User: How does this nanobody sit on the RRM domain of human probable RNA-binding protein 19?

Target: HTVKLRGAPFNVTEKNVMEFLAPLKPVAIRIVRNAHGNKTGYIFVDFSNEEEVKQALKCNREYMGGRYIEVFREKN

Starting design: QLQLVESGGGLVQAGGSLRLSCTASGSTSAMGWFRQGPGKEREFVAYISRSGDSTYYADSVKGRFTISRDNAKNTLYLQMNSLKSEDTAVYYCAAKSLYYVAGPVWGKGTRVTVSS

Predicted complex (target, then binder):
């Protein structure tokens, strides 16, 4: 039960992601980094159930900080 | 139902300053300012986290604009210094709900006109 966020600010924190998805309760937040350790703007968020995934998709095209965020369902 | 009301817009000369306020009818999560200039799409200006410890600015306003909030008053501020004609726009307050996931709530906007 995973979504992918695209477009996150390079200084994104887990707290920012939790706030973006409030009041949902992620099981895990995985901020993607490249080989140089720099954040890529991709974030994977794991939920415990499909209903939370459906709710998270409603945040598609909302802002996190100064960035317009796209939200996609992630295939396993 | 969360409502947002902006105030403080007006006419100001280039190089001048103006402070915008946005009062929310209740508690909010993250808040931000957006603006829409004549014939342009709405664009991001500034963003502040619920606690106030994370702020973000559009490059065009960095160093000139400061976002802040007073959670006891449910009020968001935008201090705009060194104003330019390019800053002329309707400024909108936006806030994320604490209680449901769907999109931000928007205010009606307040007009700022910067004359040269």
């Amino acid at each position: 039960h995973t979504v992918k966020l695209r477009g996150a600010p390079f200084n994104v924190t887990e707290k920012n992601v939790m706030e973006f998805l409030a009041p949902l309760k992620p099981v895990a937040i995985r901020i993607v980094r490249n080989a140089h350790g720099n954040k890529t703007g991709y974030i994977f968020v794991d939920f415990s159930n499909e209903e939370e995934v459906k709710q998270a998709l409603k945040c598609n095209r909302e802002y996190m900080g100064g960035r317009y965020i796209e939200v996609f369902r992630e295939k396993n | 139902q969360l409502q947002l009301v902006e105030s403080g817009g007006g006419l100001v000369q280039a190089g001048g300053s103006l402070r915008l306020s946005c009062t929310a009818s209740g508690s909010t999560s993250a808040m931000g300012w957006f603006r829409q200039g004549p014939g342009k799409e709405r664009e991001f200006v500034a963003y502040i986290s619920r606690s106030g410890d994370s702020t973000y600015y559009a490059d065009s306003v960095k160093g000139r604009f400061t976002i802040s909030r007073d959670n006891a008053k449910n009020t968001l501020y935008l201090q705009m210094n060194s104003l330019k004609s390019e800053d002329t726009a309707v400024y909108y307050c936006a806030a994320k709900s604490l209680y449901y996931v769907a999109g931000p709530v928007w205010g009606k906007g307040t007009r700022v006109t910067v004359s040269s």

Expert: All structures and binding effects described here are computed, not measured. Numbering is sequential along each chain, with no antibody scheme.

Binder F34, F44 and Y47 cover the target's Y63, G65 and G66, while binder Y56 reaches P9, N11, N16 and G65. Binder S51 and D53 engage K15, and R50 makes a backbone hydrogen bond with E19. In the binder's CDR3 loop, K96 bonds to F20 and E62, V101 rests against P23, L24 and Q55, and G103 and P104 meet E62.

User: What does A30P/Y47N do to this parent sequence?

Expert: Binder A30 grazes target E19, and Y47 lies against target G65. Predicted binding is weaker, so neither edit stays. No reliable pose emerges, and the effects of stiffening the backbone and removing a ring cannot be separated.

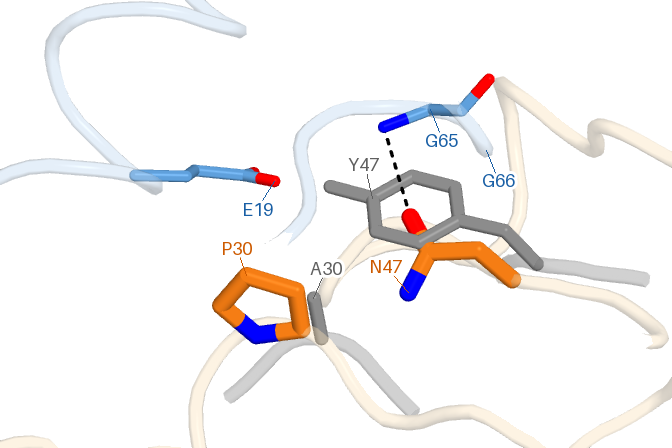
A30P/Y47N beside target E19, G65 and G66, with old side chains gray, new ones orange and target residues blue. These views use one predicted model apiece and draw its polar contacts as dashes; the text goes by what most predictions agree on, which may be fewer bonds.

User: What about S49E?

Expert: Binder S49 just reaches target E19. The predicted effect is negative. The variant's placement is uncertain, but a longer, acidic side chain could crowd this spot or repel E19.

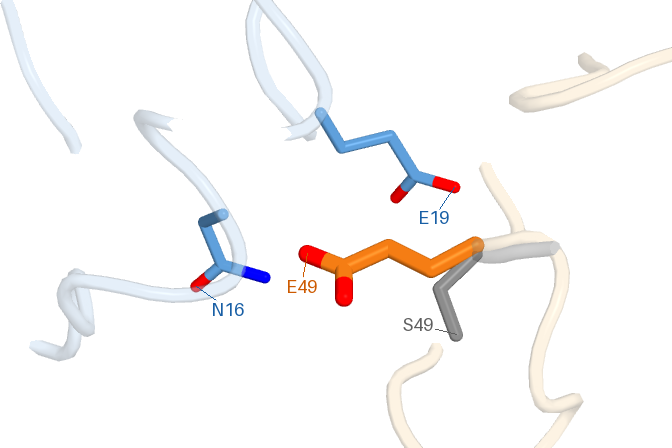
S49E laid onto the earlier pose, near target N16 and E19.

User: And Y56L?

Expert: Binder Y56 packs against target P9, N11 and G65 and hydrogen-bonds to N11 and N16. Predicted binding weakens, with no dependable pose. Leucine lacks both the flat ring and the hydroxyl, so it probably cannot serve this partly polar patch as well.

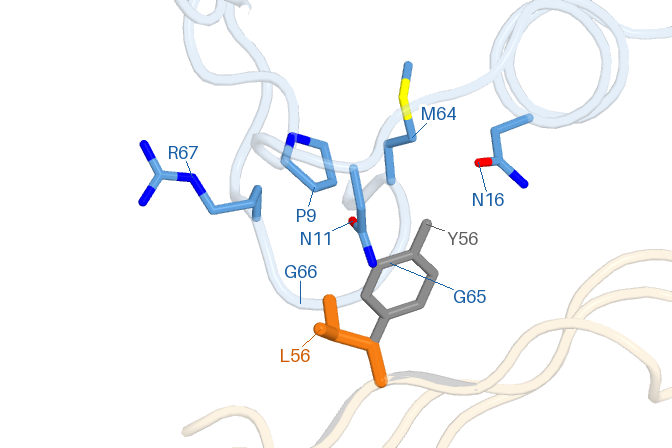
Y56L overlaid on the earlier pose, with target P9, N11, N16 and G65.

User: How does K96R/A102N fare?

Expert: Binder K96 hydrogen-bonds to the target's F20 backbone and forms a salt bridge with E62, which binder A102 brushes. The pair has a negative predicted effect and no clear placement. Arginine keeps the charge but may fit less well with its broader tip, though A102N could also be responsible.

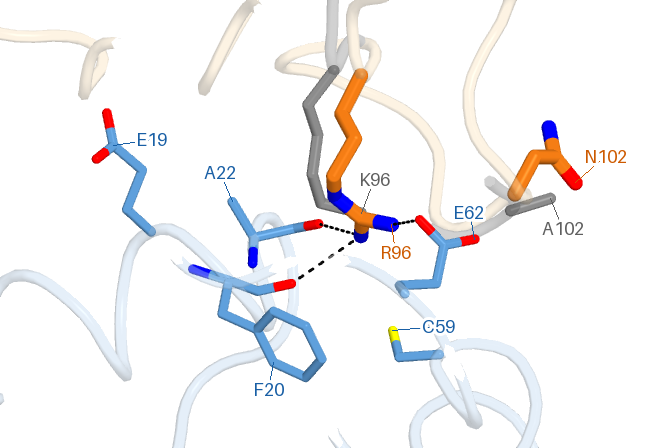
K96R/A102N near target F20, C59 and E62.

User: What if Y56L comes with another edit, as Y56L/A102K?

Expert: Binder Y56 bonds to target N11 and N16, and A102 lightly meets target E62. Binding is again predicted to be weaker than for the parent sequence. The pose is unresolved, and losing tyrosine may be explanation enough, so this says little about the lysine.

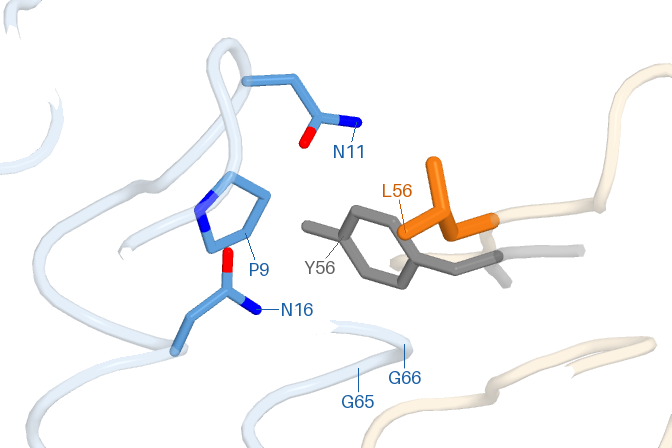
Y56L among target P9, N11, N16 and G65.

User: What happens with V101P/P104N?

Expert: Binder V101 sits against target P23, L24 and Q55, and P104 against target E62. Predicted binding is stronger, and this becomes the parent sequence.

P101 only skims target P23, Q55 and K58, but binder Y100 now packs against P23 and L24. N104 keeps the E62 packing and adds a backbone hydrogen bond, plausibly because asparagine has the backbone NH that proline lacks. Binder F44 gains target Y63, while S51 and D53 lose their bonds to target K15 and Y56 loses its packing against N11. The loop may settle better overall, but neither edit can be credited alone.

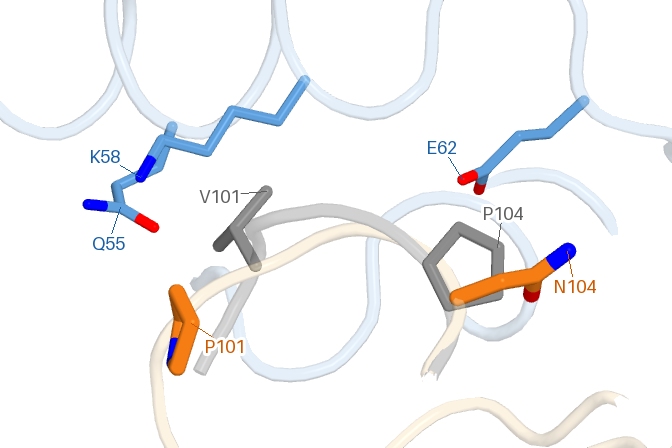
V101P/P104N with the old binder laid onto the new pose, near target Q55, K58 and E62.

User: Where does S29I/S49R lead?

Expert: Both binder serines lightly touch target E19, and S29 also grazes A22. Predicted binding is much weaker, with no trustworthy pose. Arginine might have paired with E19, but since glutamate also fares poorly at 49, size may matter more than charge. The share of S29I is unknown.

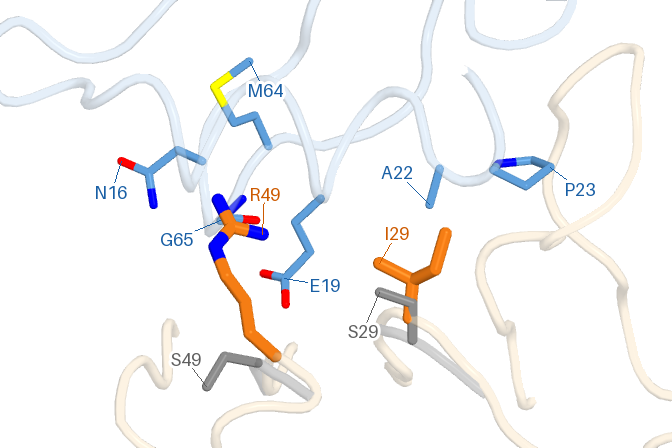
S29I/S49R superimposed on the earlier pose, near target N16, E19 and A22.

User: And the step A30P/Y100G?

Expert: Binder A30 now rests on target E19, and Y100 on target P23, L24 and Q55. The predicted effect is positive, so both edits join the parent sequence. P30 keeps the E19 contact, while G100 hardly reaches P23. The contacts do not explain the gain. Proline might steady its loop, or glycine might permit a useful turn before P101.

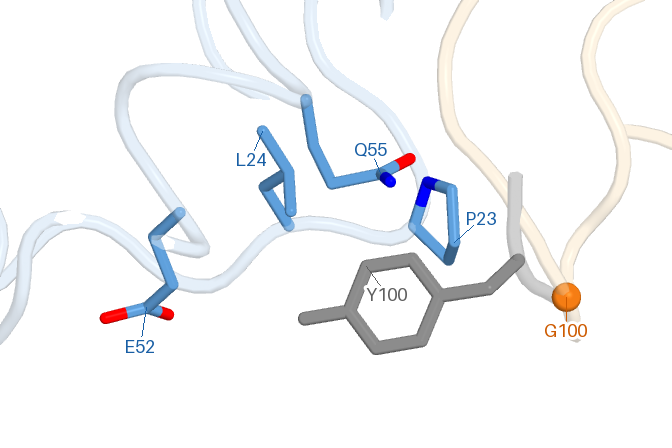
Y100G beside target P23, L24 and Q55.

User: What comes of S49H/G100V?

Expert: Binder S49 and G100 make glancing contacts with target E19 and P23, respectively. The predicted effect is strongly negative, and the pose is uncertain. Histidine may crowd position 49, or branched valine may resist a backbone shape that glycine allows.

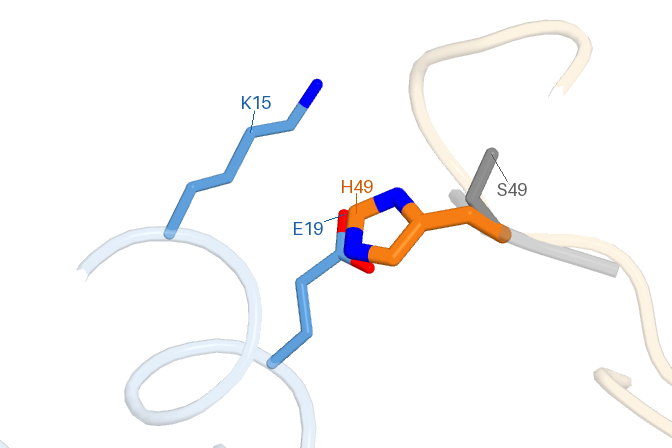
S49H laid onto the earlier pose, near target K15 and E19.

User: How about Y99R?

Expert: Binder Y99 sits at the edge of target P23. Predicted binding is weaker. R99 touches P23 just as lightly, so the contacts offer no explanation, although the ring could help support the binder's own loop.

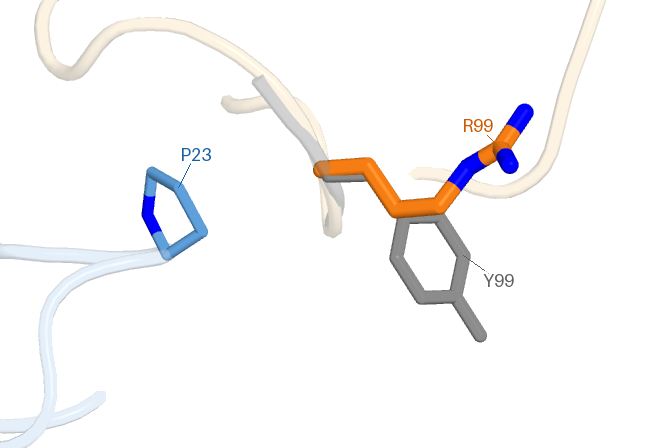
Y99R next to target P23.

User: What does P101T/G103E do?

Expert: Binder P101 skims target P23, Q55 and K58, while G103 skims target A22, K58, C59 and E62. Much weaker binding is predicted, without a settled pose. Glutamate may bring bulk and a like charge too near E62, and threonine may loosen the loop.

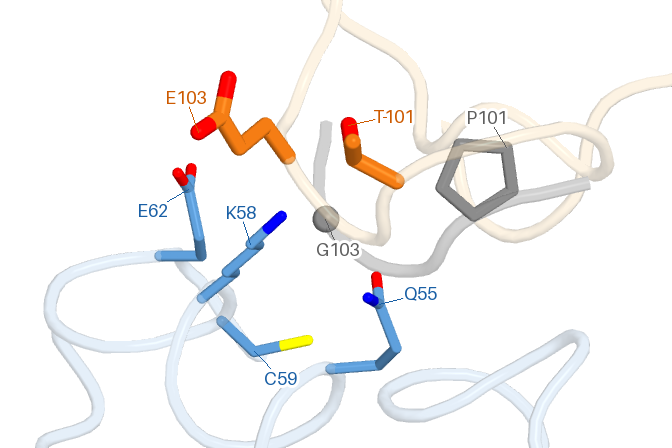
P101T/G103E near target Q55, K58, C59 and E62.

User: And K96E?

Expert: Binder K96 still links the target's F20 backbone and E62. The edit has a large negative predicted effect. There is no reliable pose, but glutamate can neither donate lysine's hydrogen bond nor pair with E62, which it probably repels.

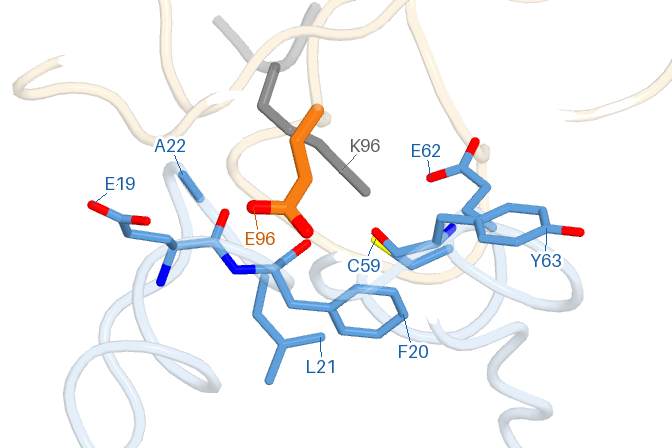
K96E overlaid on the earlier pose, with target E19, F20 and E62.

User: What about Y99G/P101V?

Expert: Binder Y99 and P101 both brush target P23, and P101 also reaches Q55 and K58. Predicted binding is far weaker, even though valine is the starting residue at 101. Placement is unclear, but putting a second glycine beside G100 while removing proline may leave the loop too flexible.

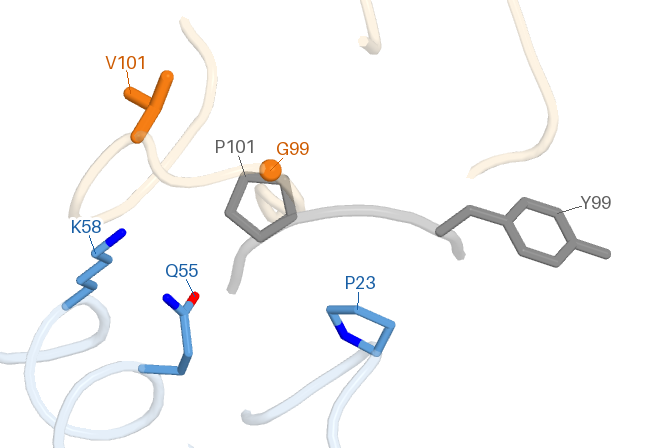
Y99G/P101V superimposed on the earlier pose, near target P23, Q55 and K58.

User: How does Y47N do by itself?

Expert: Binder Y47 lies against target G65. Predicted binding strengthens, and the edit enters the parent sequence. N47 keeps that packing and adds a hydrogen bond to the G65 backbone, a likely source of the gain, since glycine leaves its backbone accessible to a short polar side chain. The parent sequence now holds both edits rejected in the first step, suggesting that their effect depends on the changes in CDR3.

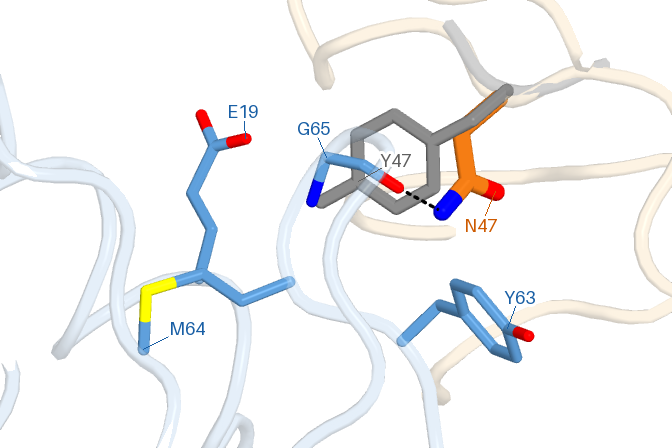
Y47N beside target Y63, M64 and G65.

User: What follows from G100I/N104Y?

Expert: Binder G100 grazes target P23, while N104 packs against target E62 and makes a backbone hydrogen bond with it. The predicted effect is strongly negative, with no convincing pose. Isoleucine may restrict the turn, as valine might, or tyrosine may be too large beside E62.

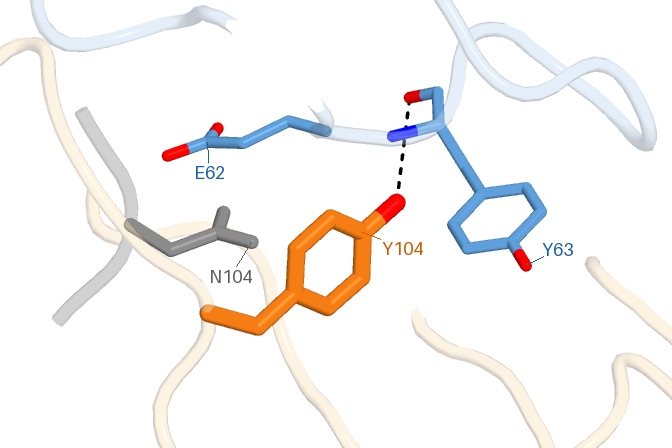
N104Y near target E62 and Y63.

User: And N104K?

Expert: Binder N104 holds target E62 through packing and a backbone bond. With lysine, predicted binding is much weaker. K104 keeps both contacts but forms no salt bridge with E62. Binder K96 gains packing against target F20, yet R50 loses its bond to target E19, and D53 loses the K15 salt bridge that the parent sequence has regained. The longer side chain may shift the binder at the expense of those distant contacts.

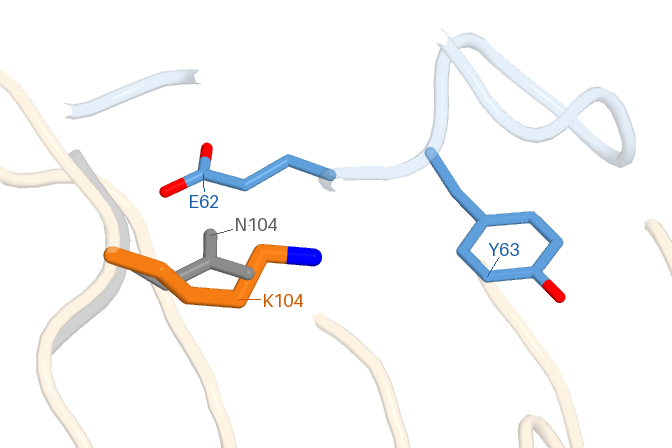
N104K beside target E62 and Y63.

User: What does R50K/S97W change?

Expert: Binder R50 has a backbone hydrogen bond with target E19, and S97 lightly meets target A22 and P23. The predicted effect is negative. K50 retains the bond and W97 only grazes P23, but binder D53 loses its salt bridge to target K15. That loss may account for the result, and either edit could cause it.

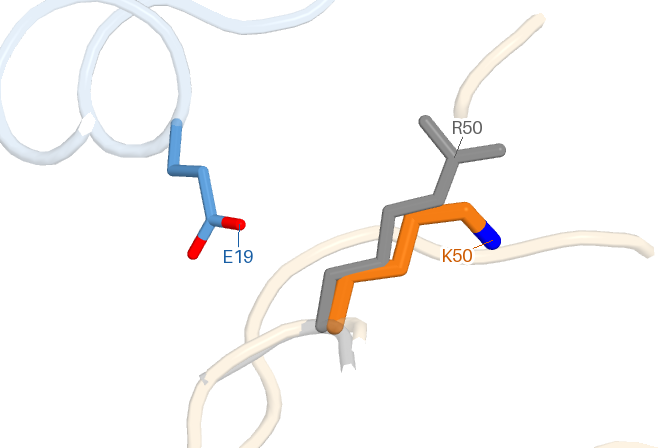
R50K next to target E19.

User: How does L98Y/P101R turn out?

Expert: Binder L98 brushes target P23, and P101 skims P23, Q55 and K58. Binding is predicted to be far weaker, and the pose is unresolved. Arginine could repel target K58 or remove proline's restraint on the loop, while tyrosine's bulk may also contribute.

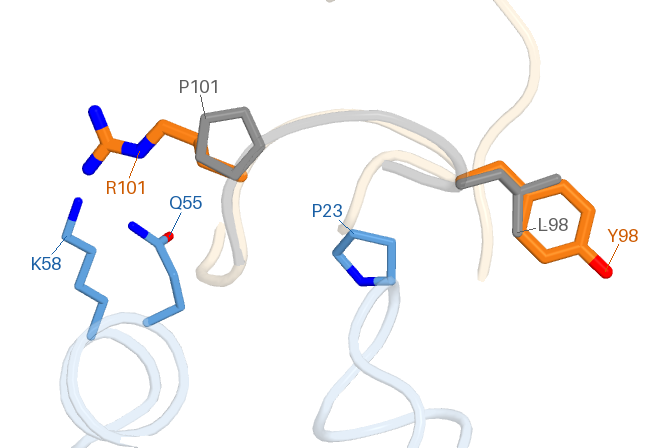
L98Y/P101R near target P23, Q55 and K58.

User: Which design is best overall?

Expert: It carries A30P/Y47N/Y100G/V101P/P104N. Its predicted binding is far stronger than the starting design's, with moderate confidence in the modelled interface.

Final design: QLQLVESGGGLVQAGGSLRLSCTASGSTSPMGWFRQGPGKEREFVANISRSGDSTYYADSVKGRFTISRDNAKNTLYLQMNSLKSEDTAVYYCAAKSLYGPAGNVWGKGTRVTVSS

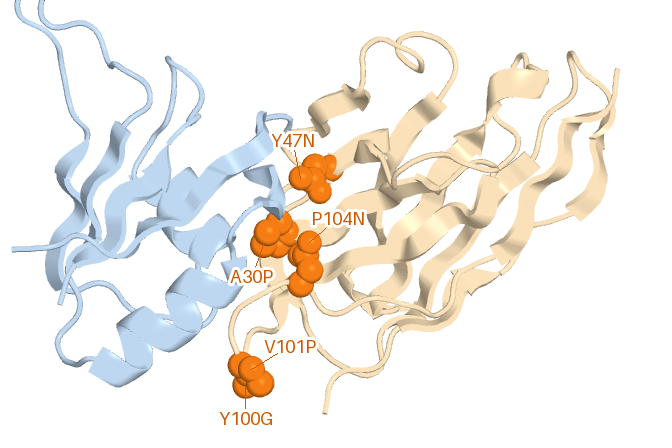
The whole final complex, with the target pale blue, the binder pale orange and side chains that differ from the start as orange spheres.

User: So what does this target want from a binder?

Expert: The predictions favor lysine at binder position 96, joining the target's F20 backbone and E62, and asparagine at 104, also meeting E62. Over target Y63, G65 and G66, the favored design places the aromatic F34, F44 and Y56, with a short amide at 47 bonding to the G65 backbone. Binder P30 and R50 hold target E19, acidic D53 pairs with target K15, and small A102 packs against target L24 and Q55, with a backbone bond to Q55.

They also favor serine at 49, tyrosine at 99 and glycine followed by proline at 100 and 101, though support for those last two comes only from paired edits. They argue against larger residues at 49, leucine at 56, charge reversal at 96 and lysine at 104, where an opposite charge nearby is not enough to make a salt bridge.